Q: The target is dihydroorotate dehydrogenase from Haematospirillum, possibly just one domain of it: MSYTHPRRDLRPEHDTRSPQRLYRLILPEQWRQAVREGFFEGSPTDRADGFIHLSTAAQVMGTAERWFSETSELMLLRIDRDRLAGTVRMEGPELYPHLYGLLPIEAVQETWDLPLNENLRFIFPTEIILASS

The starting binder is an antibody Fv: VH: DVQLQESGPSLVKPSQTLSLTCSVTGDGIPPGSLSWIRKFPGNRLEYMGFVDNYENLHYNPSLKSRISITRDTSKNQYYLDLNSVTTEDTATYYCANVGLEYWGQGTLVTVSA VL: DIVLTQSPATLSVTPGNSVSLSCRASQSVGDLLHWYQQKSHESPRLLIKYASDRMSGIPSRFSGSGSGTDFTLSINSVETEDFGMYFCQQARELPLTFGGGTKLEIK

The two are predicted to dock like this:
């Protein structure tokens, strides 16, 4: 009987309501540190709450407006849920994805710098614009 | 379920404005935004654009100076205006949700003198 | 704009035989490629989303594959109700674009 080895059958059982593609808004400095360390430990808010806050594609633009309105430099990460070691739970009345565990950089499939337009609003990738509408 | 229905004139004269309405009915949750698409004779599809929930305009650059997409959320109606039409604007016009998963039945608009 | 090139333009097939329809993108679209069927006098019907995800209610004889720039829609054992136009559509960047279509017709 094996009882100490990580195995494929020990993958986290994510909330079935969670989509496969997840997103994270992150400051460039936090991302640079995560790349150096191999993983993202969470913002101070994430650590205080006990999980890393993520977004579905539909939630990204609203989260940026609500929580990053005074930020001039912002990045977006697309995350493959299936490459996470921690469990994703869909929590709260709007069912935000919460990652219980670290975010390894290997789970990040794509990154974007989000430039500001002339009205000081972030310009998002097409996949986000379509999902938010 | 949600149903989409395009309405408007079937014949428009050159240089006029083509104005179409997409009405949303049914007992499902109405979408916040809709896209407009047209199909030319010869089966070529062209995405025309949409207005997102933050009022940003996402128009096909080929139509940018002529197109206006607006909505009246209190009526669940979405509008397409295409200015200065020519016979090359003859097409079947569709509305669809932004992900293009469900479409109206389409309405043929002929532009002819 | 991302150009999608579908081939062949017309594909004649006897019911019961299998076919493959090609869609090529002018630049990578990842897996953001969708397939539609449009029969005469009907609206387009979404068959496959994200290159390979069959929509609910679509018969299992339809399947999609590919990523990046090369995509294939396969129809195993074509049935008479399958004849019509097939379009690919990319969702990688705006404006969304469609391929020129493949007409599937009876041989």
């Amino acid at each position: 009987m094996s009882y100490t080895h990580p195995r494929r059958d020990l993958r986290p059982e994510h909330d079935t309501r969670s989509p496969q593609r997840l997103y994270r808004l992150i400051l460039p400095e936090q991302w640079r540190q995560a790349v150096r360390e191999g993983f993202f430990e969470g913002s101070p808010t994430d650590r205080a709450d006990g999980f890393i806050h993520l977004s579905t594609a539909a939630q990204v633009m609203g989260t940026a407006e609500r929580w990053f309105s005074e930020t001039s430099e912002l990045m977006l990460l697309r995350i493959d849920r299936d490459r996470l070691a921690g469990t994703v739970r869909m929590e709260g009345p709007e069912l935000y994805p919460h990652l219980y565990g670290l975010l390894p950089i290997e789970a990040v499939q794509e990154t974007w710098d989000l430039p500001l337009n002339e009205n000081l609003r972030f310009i998002f990738p097409t996949e986000i614009i379509l999902a938010s509408s | 379920d949600v149903q989409l229905q395009e309405s408007g004139p079937s014949l428009v004269k050159p240089s006029q404005t083509l104005s179409l309405t997409c009405s949303v009915t049914g007992d499902g949750i109405p979408p916040g935004s809709l896209s407009w698409i047209r199909k030319f004779p010869g089966n070529r599809l062209e995405y025309m654009g949409f207005v997102d929930n933050y009022e940003n305009l996402h128009y096909n650059p080929s139509l940018k100076s002529r197109i206006s997409i607006t909505r009246d959320t209190s009526k669940n109606q979405y509008y397409l205006d295409l200015n200065s039409v020519t016979t090359e604007d003859t097409a079947t016009y569709y509305c669809a949700n932004v992900g293009l998963e469900y479409w109206g039945q389409g309405t043929l608009v002929t532009v002819s003198a | 704009d991302i150009v999608l090139t579908q081939s062949p333009a017309t594909l004649s097939v006897t019911p019961g035989n299998s076919v493959s329809l090609s869609c090529r993108a002018s630049q990578s679209v990842g897996d953001l490629l969708h397939w539609y069927q449009q029969k005469s006098h009907e609206s387009p019907r979404l068959l496959i989303k994200y290159a390979s995800d069959r929509m609910s209610g679509i018969p299992s004889r339809f399947s999609g594959s590919g990523s990046g720039t090369d995509f294939t829609l396969s129809i195993n054992s074509v049935e008479t109700e399958d004849f019509g136009m097939y379009f690919c559509q990319q969702a990688r960047e705006l404006p969304l674009t469609f391929g020129g279509g493949t007409k599937l017709e009876i041989k």

Where do they meet?

A: Around the target's I129 and L130, and a charged patch of R21, R78, E110 and E127. Binder residues are marked heavy or light, numbered sequentially along each chain; all others belong to the target. Every structure and outcome here is computed, not measured.

Q: Does L to Y at light position 32 bind more tightly than the start?

A: Yes, it is predicted to, and it becomes the running best. In CDR-L1, the leucine only grazes R21 and E127. Tyrosine hydrogen-bonds to R21 and E110 and packs against both glutamates, while light Y50 gains a hydrogen bond to E127. A polar group probably suits this charged patch better.

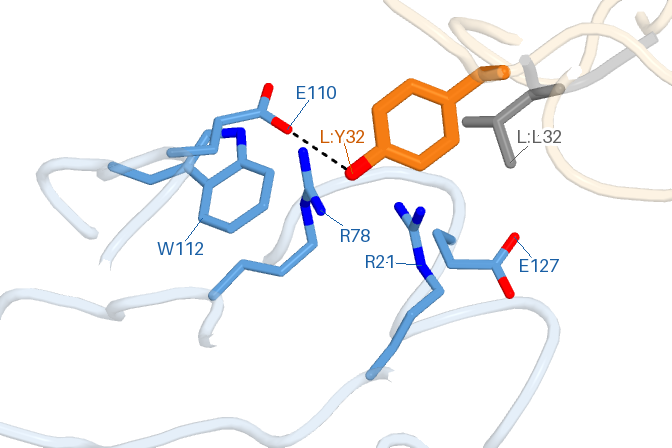
L to Y at light 32 near R21, E110 and E127, with the old side chain gray, the new one orange and target residues blue. Only one of the repeated predictions is pictured each time, with dashes for its possible hydrogen bonds; the text follows the consensus of the predictions, so the two can differ.

Q: Should I expect Y to R at light position 50 to change binding?

A: No, predicted binding stays about level, so tyrosine remains. Arginine gives up the CDR-L2 contacts with R21 and E127 and brings positive charge near R21. New contacts from heavy Y54 and heavy H58 may compensate.

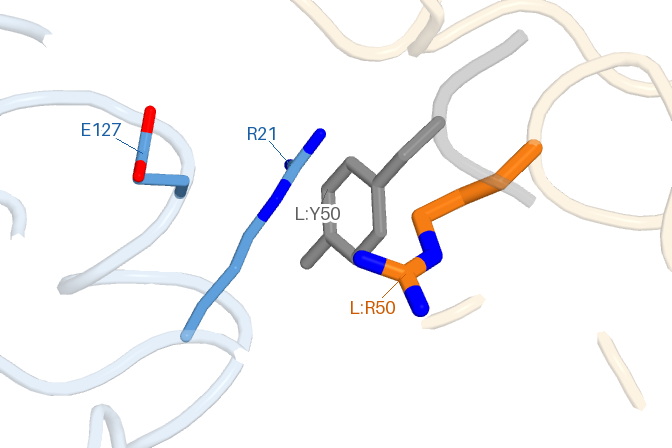
Y to R at light 50, with R21 and E127.

Q: Should I prioritize combining F to G at heavy position 50 with D to G at light 31, E to M at light 93 and L to R at light 94?

A: No, predicted binding falls sharply. The edits remove side chains that meet L130, R21 and T126. The variant has no reliable placement on the target, and no single edit can be blamed.

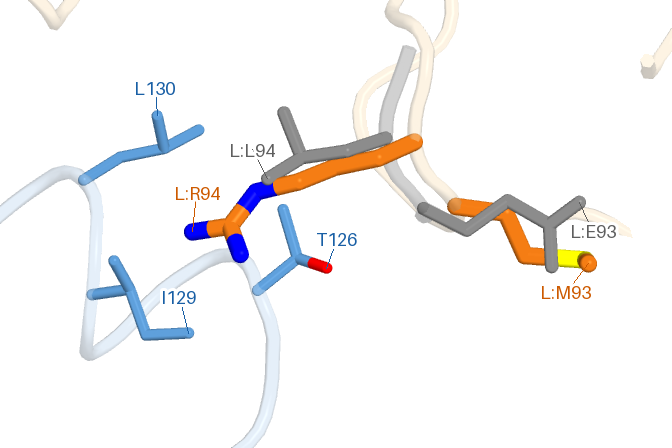
L to R at light 94 and E to M at light 93, overlaid on the earlier pose near T126, I129 and L130.

Q: Is binding tighter with F to R at heavy position 50, Y to D at heavy 54, D to S at light 31 and Y to N at light 32?

A: No, it is predicted to be far weaker. Three aromatic rings and the salt bridge to R21 go at once. The binding geometry is uncertain, and the four effects cannot be separated.

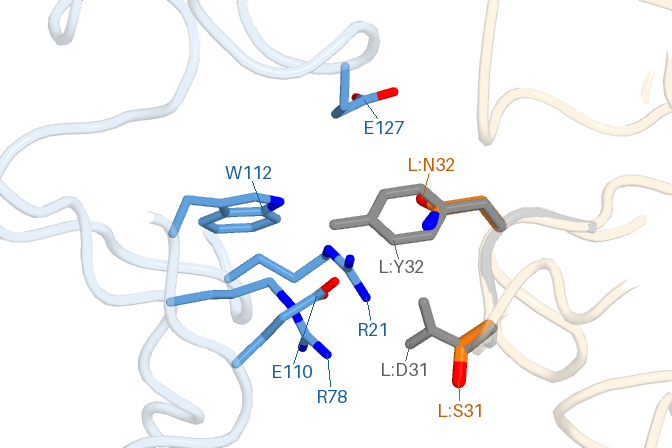
Y to N at light 32 and D to S at light 31, overlaid on the earlier pose near R21, E110 and E127.

Q: Would L to A at light position 94 leave binding intact?

A: No, the prediction worsens, so leucine stays. It rests against T126 from CDR-L3, and alanine's methyl group seems too short to maintain that packing.

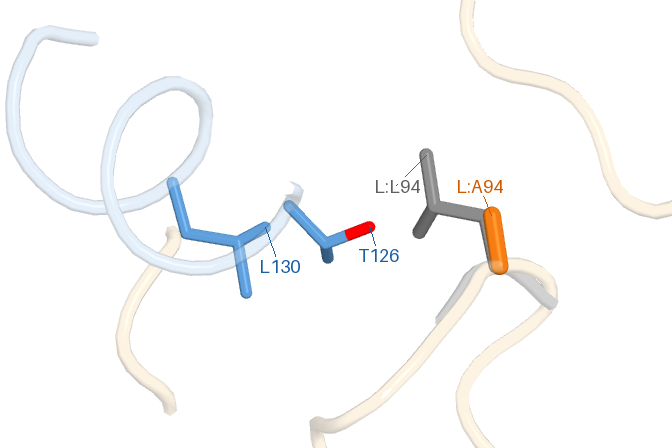
L to A at light 94, with T126 and L130.

Q: Is A to F at light position 91 worth prioritizing?

A: Yes, predicted binding rises, making this the running best. Alanine hardly reaches T126, whereas phenylalanine packs against E127 and L130. The ring probably fills spare room between CDR-L3 and the target.

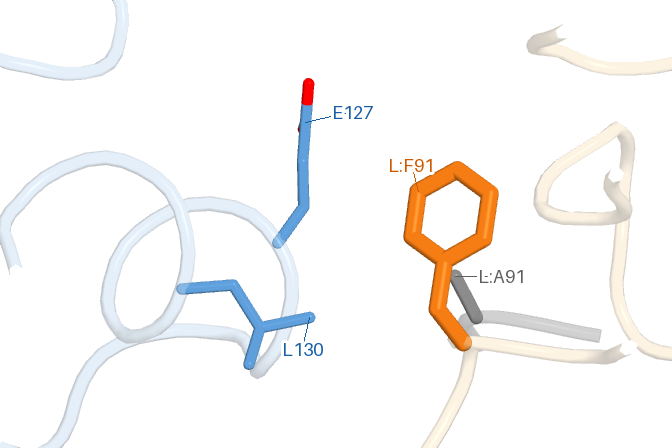
A to F at light 91, with E127 and L130.

Q: Does L to F at light position 96 bind more tightly than the running best?

A: No, far less tightly in the prediction. Leucine sits against L130, and the variant yields no dependable pose. The rigid ring may fit this spot poorly.

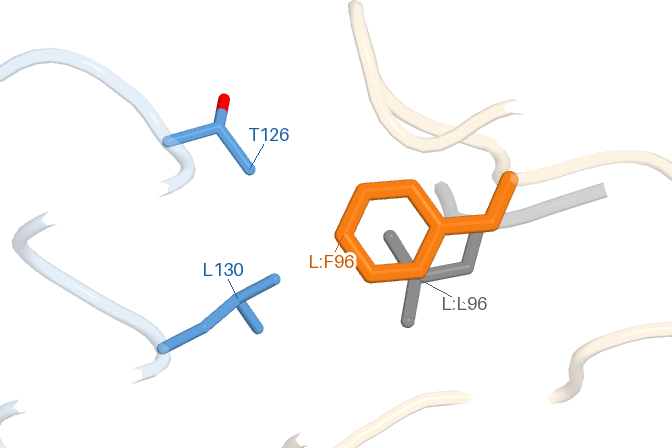
L to F at light 96, with T126 and L130.

Q: What should I expect from S to N at heavy position 33, with D to S at light 31, Y to S at light 50 and L to F at light 96?

A: A large predicted loss. Light F96 does pack on T126 and L130 here, but the two serines lose their predecessors' contacts with R21 and E127, and light Y32 lets go of E110. Heavy 33 skims S133 either way. The individual costs are unclear.

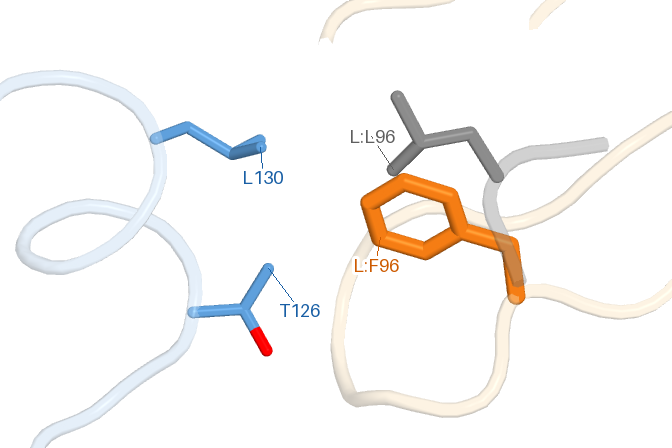
L to F at light 96 in the combined variant, with T126 and L130.

Q: Should I prioritize V to L at heavy position 98?

A: There is no particular reason to: predicted binding is about the same, and the running best stands. Either side chain packs on L130 from CDR-H3, and losing valine's contact with S133 appears to cost little.

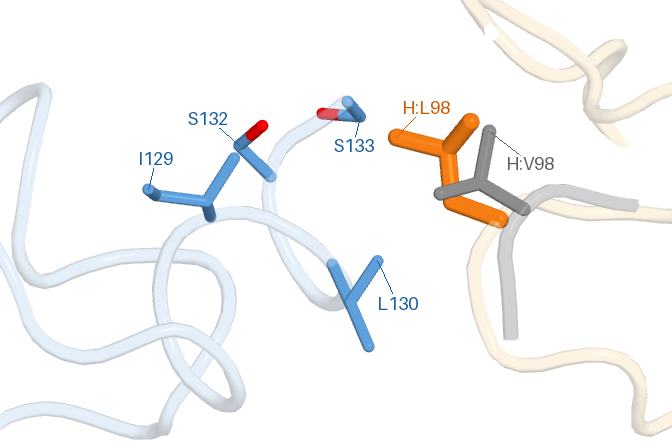
V to L at heavy 98, with L130 and S133.

Q: Is binding tighter with L to I at heavy position 57, V to L at heavy 98, G to K at light 30 and Y to N at light 32?

A: Yes, tighter in the prediction, and all four carry forward. Light K30 forms a salt bridge with E110 where glycine had no stable contact. Light N32 trades tyrosine's packing and bond to E110 for a hydrogen bond to E127. Light D31 switches from R21 to R78, and light D53 pairs with R21, though light K49 brings like charge nearby. Heavy L98 stays on L130, and heavy 57 remains off the target. Better charge pairing may explain the gain, but no one edit can take the credit.

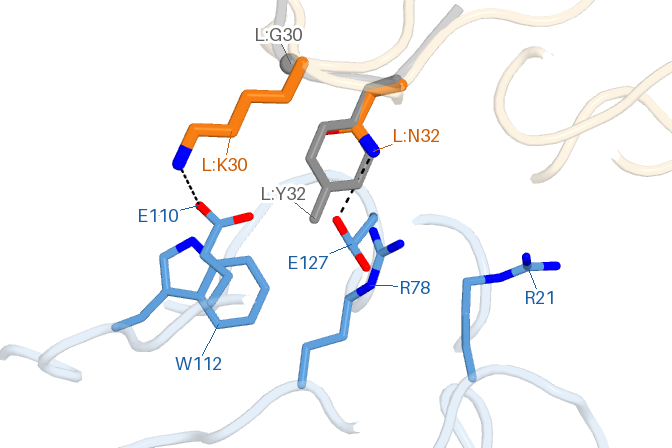
Y to N at light 32 and G to K at light 30, with R21, R78, E110 and E127.

Q: Would N to K at light position 32 change binding?

A: It is predicted to leave it roughly intact, so asparagine stays. Lysine replaces the hydrogen bond with salt bridges to E110 and E127, but lies near the positive R78. Light R92 also loses its bridge to E110, and light F91 its contact with L130, so gains and losses may cancel.

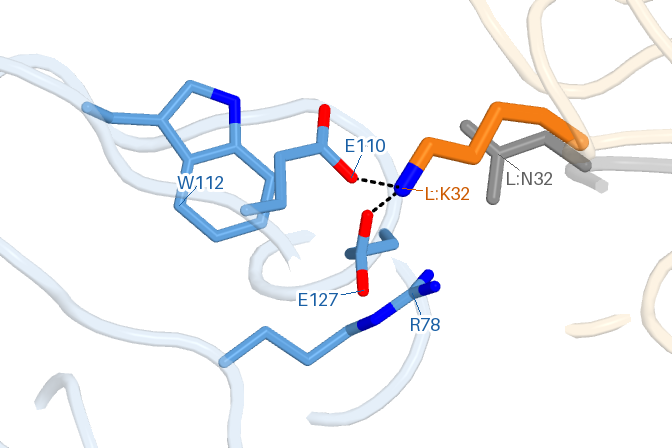
N to K at light 32, with R78, E110 and E127.

Q: Does Y to N at light position 50 deserve priority?

A: No, predicted binding drops steeply. Asparagine still touches R21 but loses the hydrogen bond to E127, and light D31 replaces light D53 as R21's partner. Arginine lost that hydrogen bond too, at little cost in an earlier design, so side-chain size may matter more.

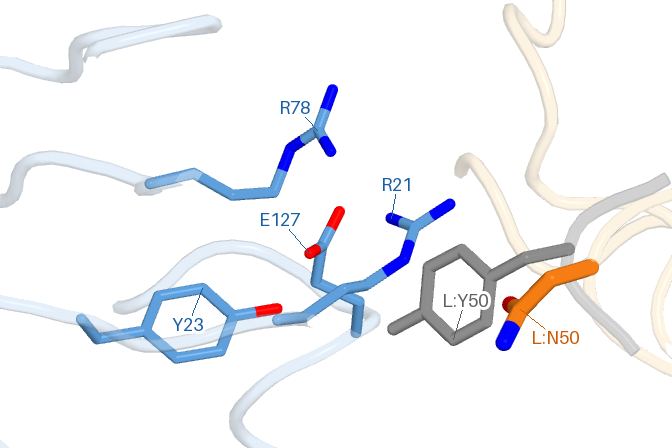
Y to N at light 50, with R21 and E127.

Q: Does L to G at light position 96 tighten binding?

A: No, the prediction is much weaker, with no trustworthy pose. Glycine leaves no side chain to meet L130. Since phenylalanine also fares badly, this position seems to need something close to leucine's shape.

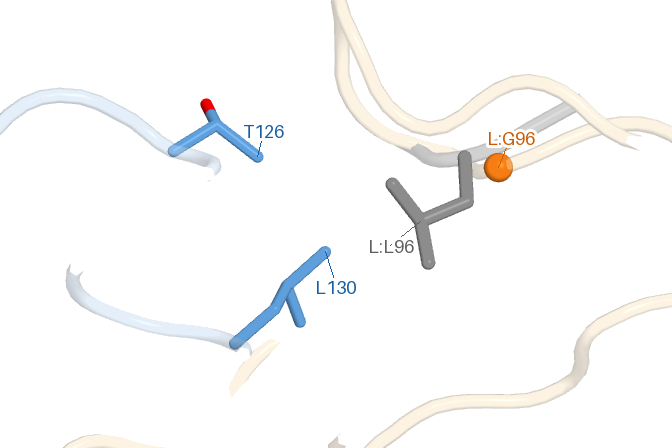
L to G at light 96, with T126 and L130.

Q: Should I expect L to Y at heavy position 98 to affect binding?

A: Yes, it is predicted to be much worse. Leucine packs on L130, while the tyrosine variant cannot be placed with confidence. A space that takes valine or leucine may be too tight for a ring with a hydroxyl.

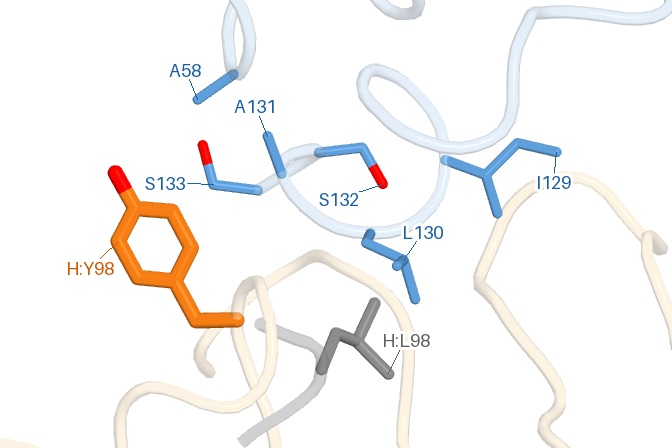
L to Y at heavy 98, with I129, L130 and S133.

Q: Should I prioritize R to T at light position 92?

A: No, predicted binding falls a long way. Arginine reaches from CDR-L3 to a salt bridge with E110; short, neutral threonine only brushes T126. The bridges from light D31 to R78 and light D53 to R21 also go, despite new bonds to R21 from light D31 and light N32. The cost may lie in this wider rearrangement.

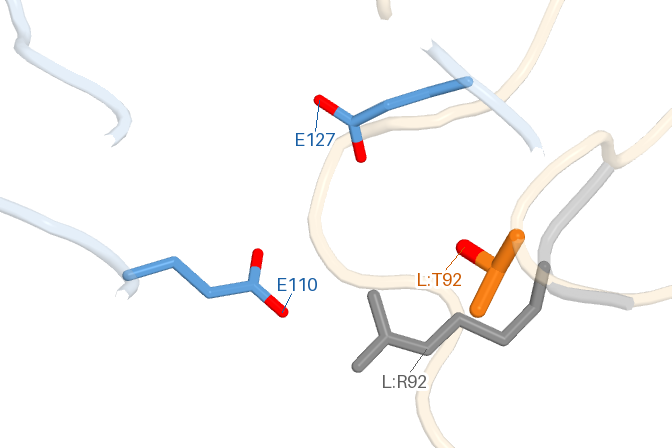
R to T at light 92, with E110 and E127.

Q: Which design is best overall?

A: The one from the tenth step: VH: DVQLQESGPSLVKPSQTLSLTCSVTGDGIPPGSLSWIRKFPGNRLEYMGFVDNYENIHYNPSLKSRISITRDTSKNQYYLDLNSVTTEDTATYYCANLGLEYWGQGTLVTVSA VL: DIVLTQSPATLSVTPGNSVSLSCRASQSVKDNLHWYQQKSHESPRLLIKYASDRMSGIPSRFSGSGSGTDFTLSINSVETEDFGMYFCQQFRELPLTFGGGTKLEIK

It differs from the start by heavy I57 and L98 and light K30, N32 and F91. Its predicted binding is far better, and its interface is modelled with confidence.

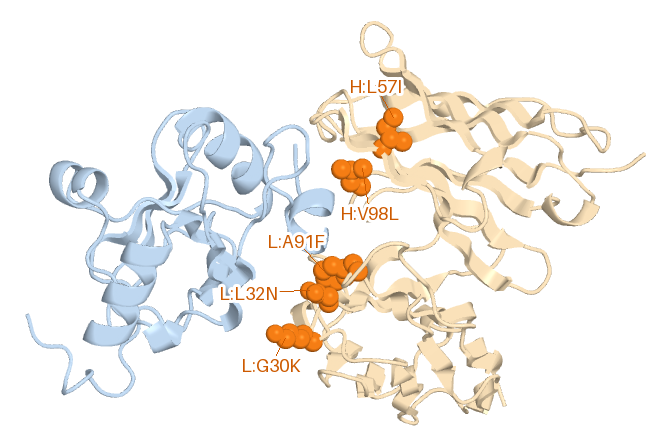
The final complex, target pale blue and binder pale orange, with side chains that differ from the start as orange spheres.

Q: What does this target want from a binder?

A: The predictions favor hydrophobic side chains fitted around L130 and T126: phenylalanine at light 91, leucine at light 94 and 96, and valine or leucine at heavy 98. Heavy F50 and Y54 add packing on I129 and M61, though neither is tested alone.

At the charged patch they favor complementary partners: light K30 and R92 for E110, light D31 for R78, light D53 for R21, and hydrogen bonds to E127 from light Y50 and a polar residue at light 32.

They argue against shrinking light 92, 94 or 96, against asparagine at light 50, and against aromatic rings at light 96 or heavy 98. Extra positive charge at light 32 or 50, close to the target's arginines, brings no predicted gain.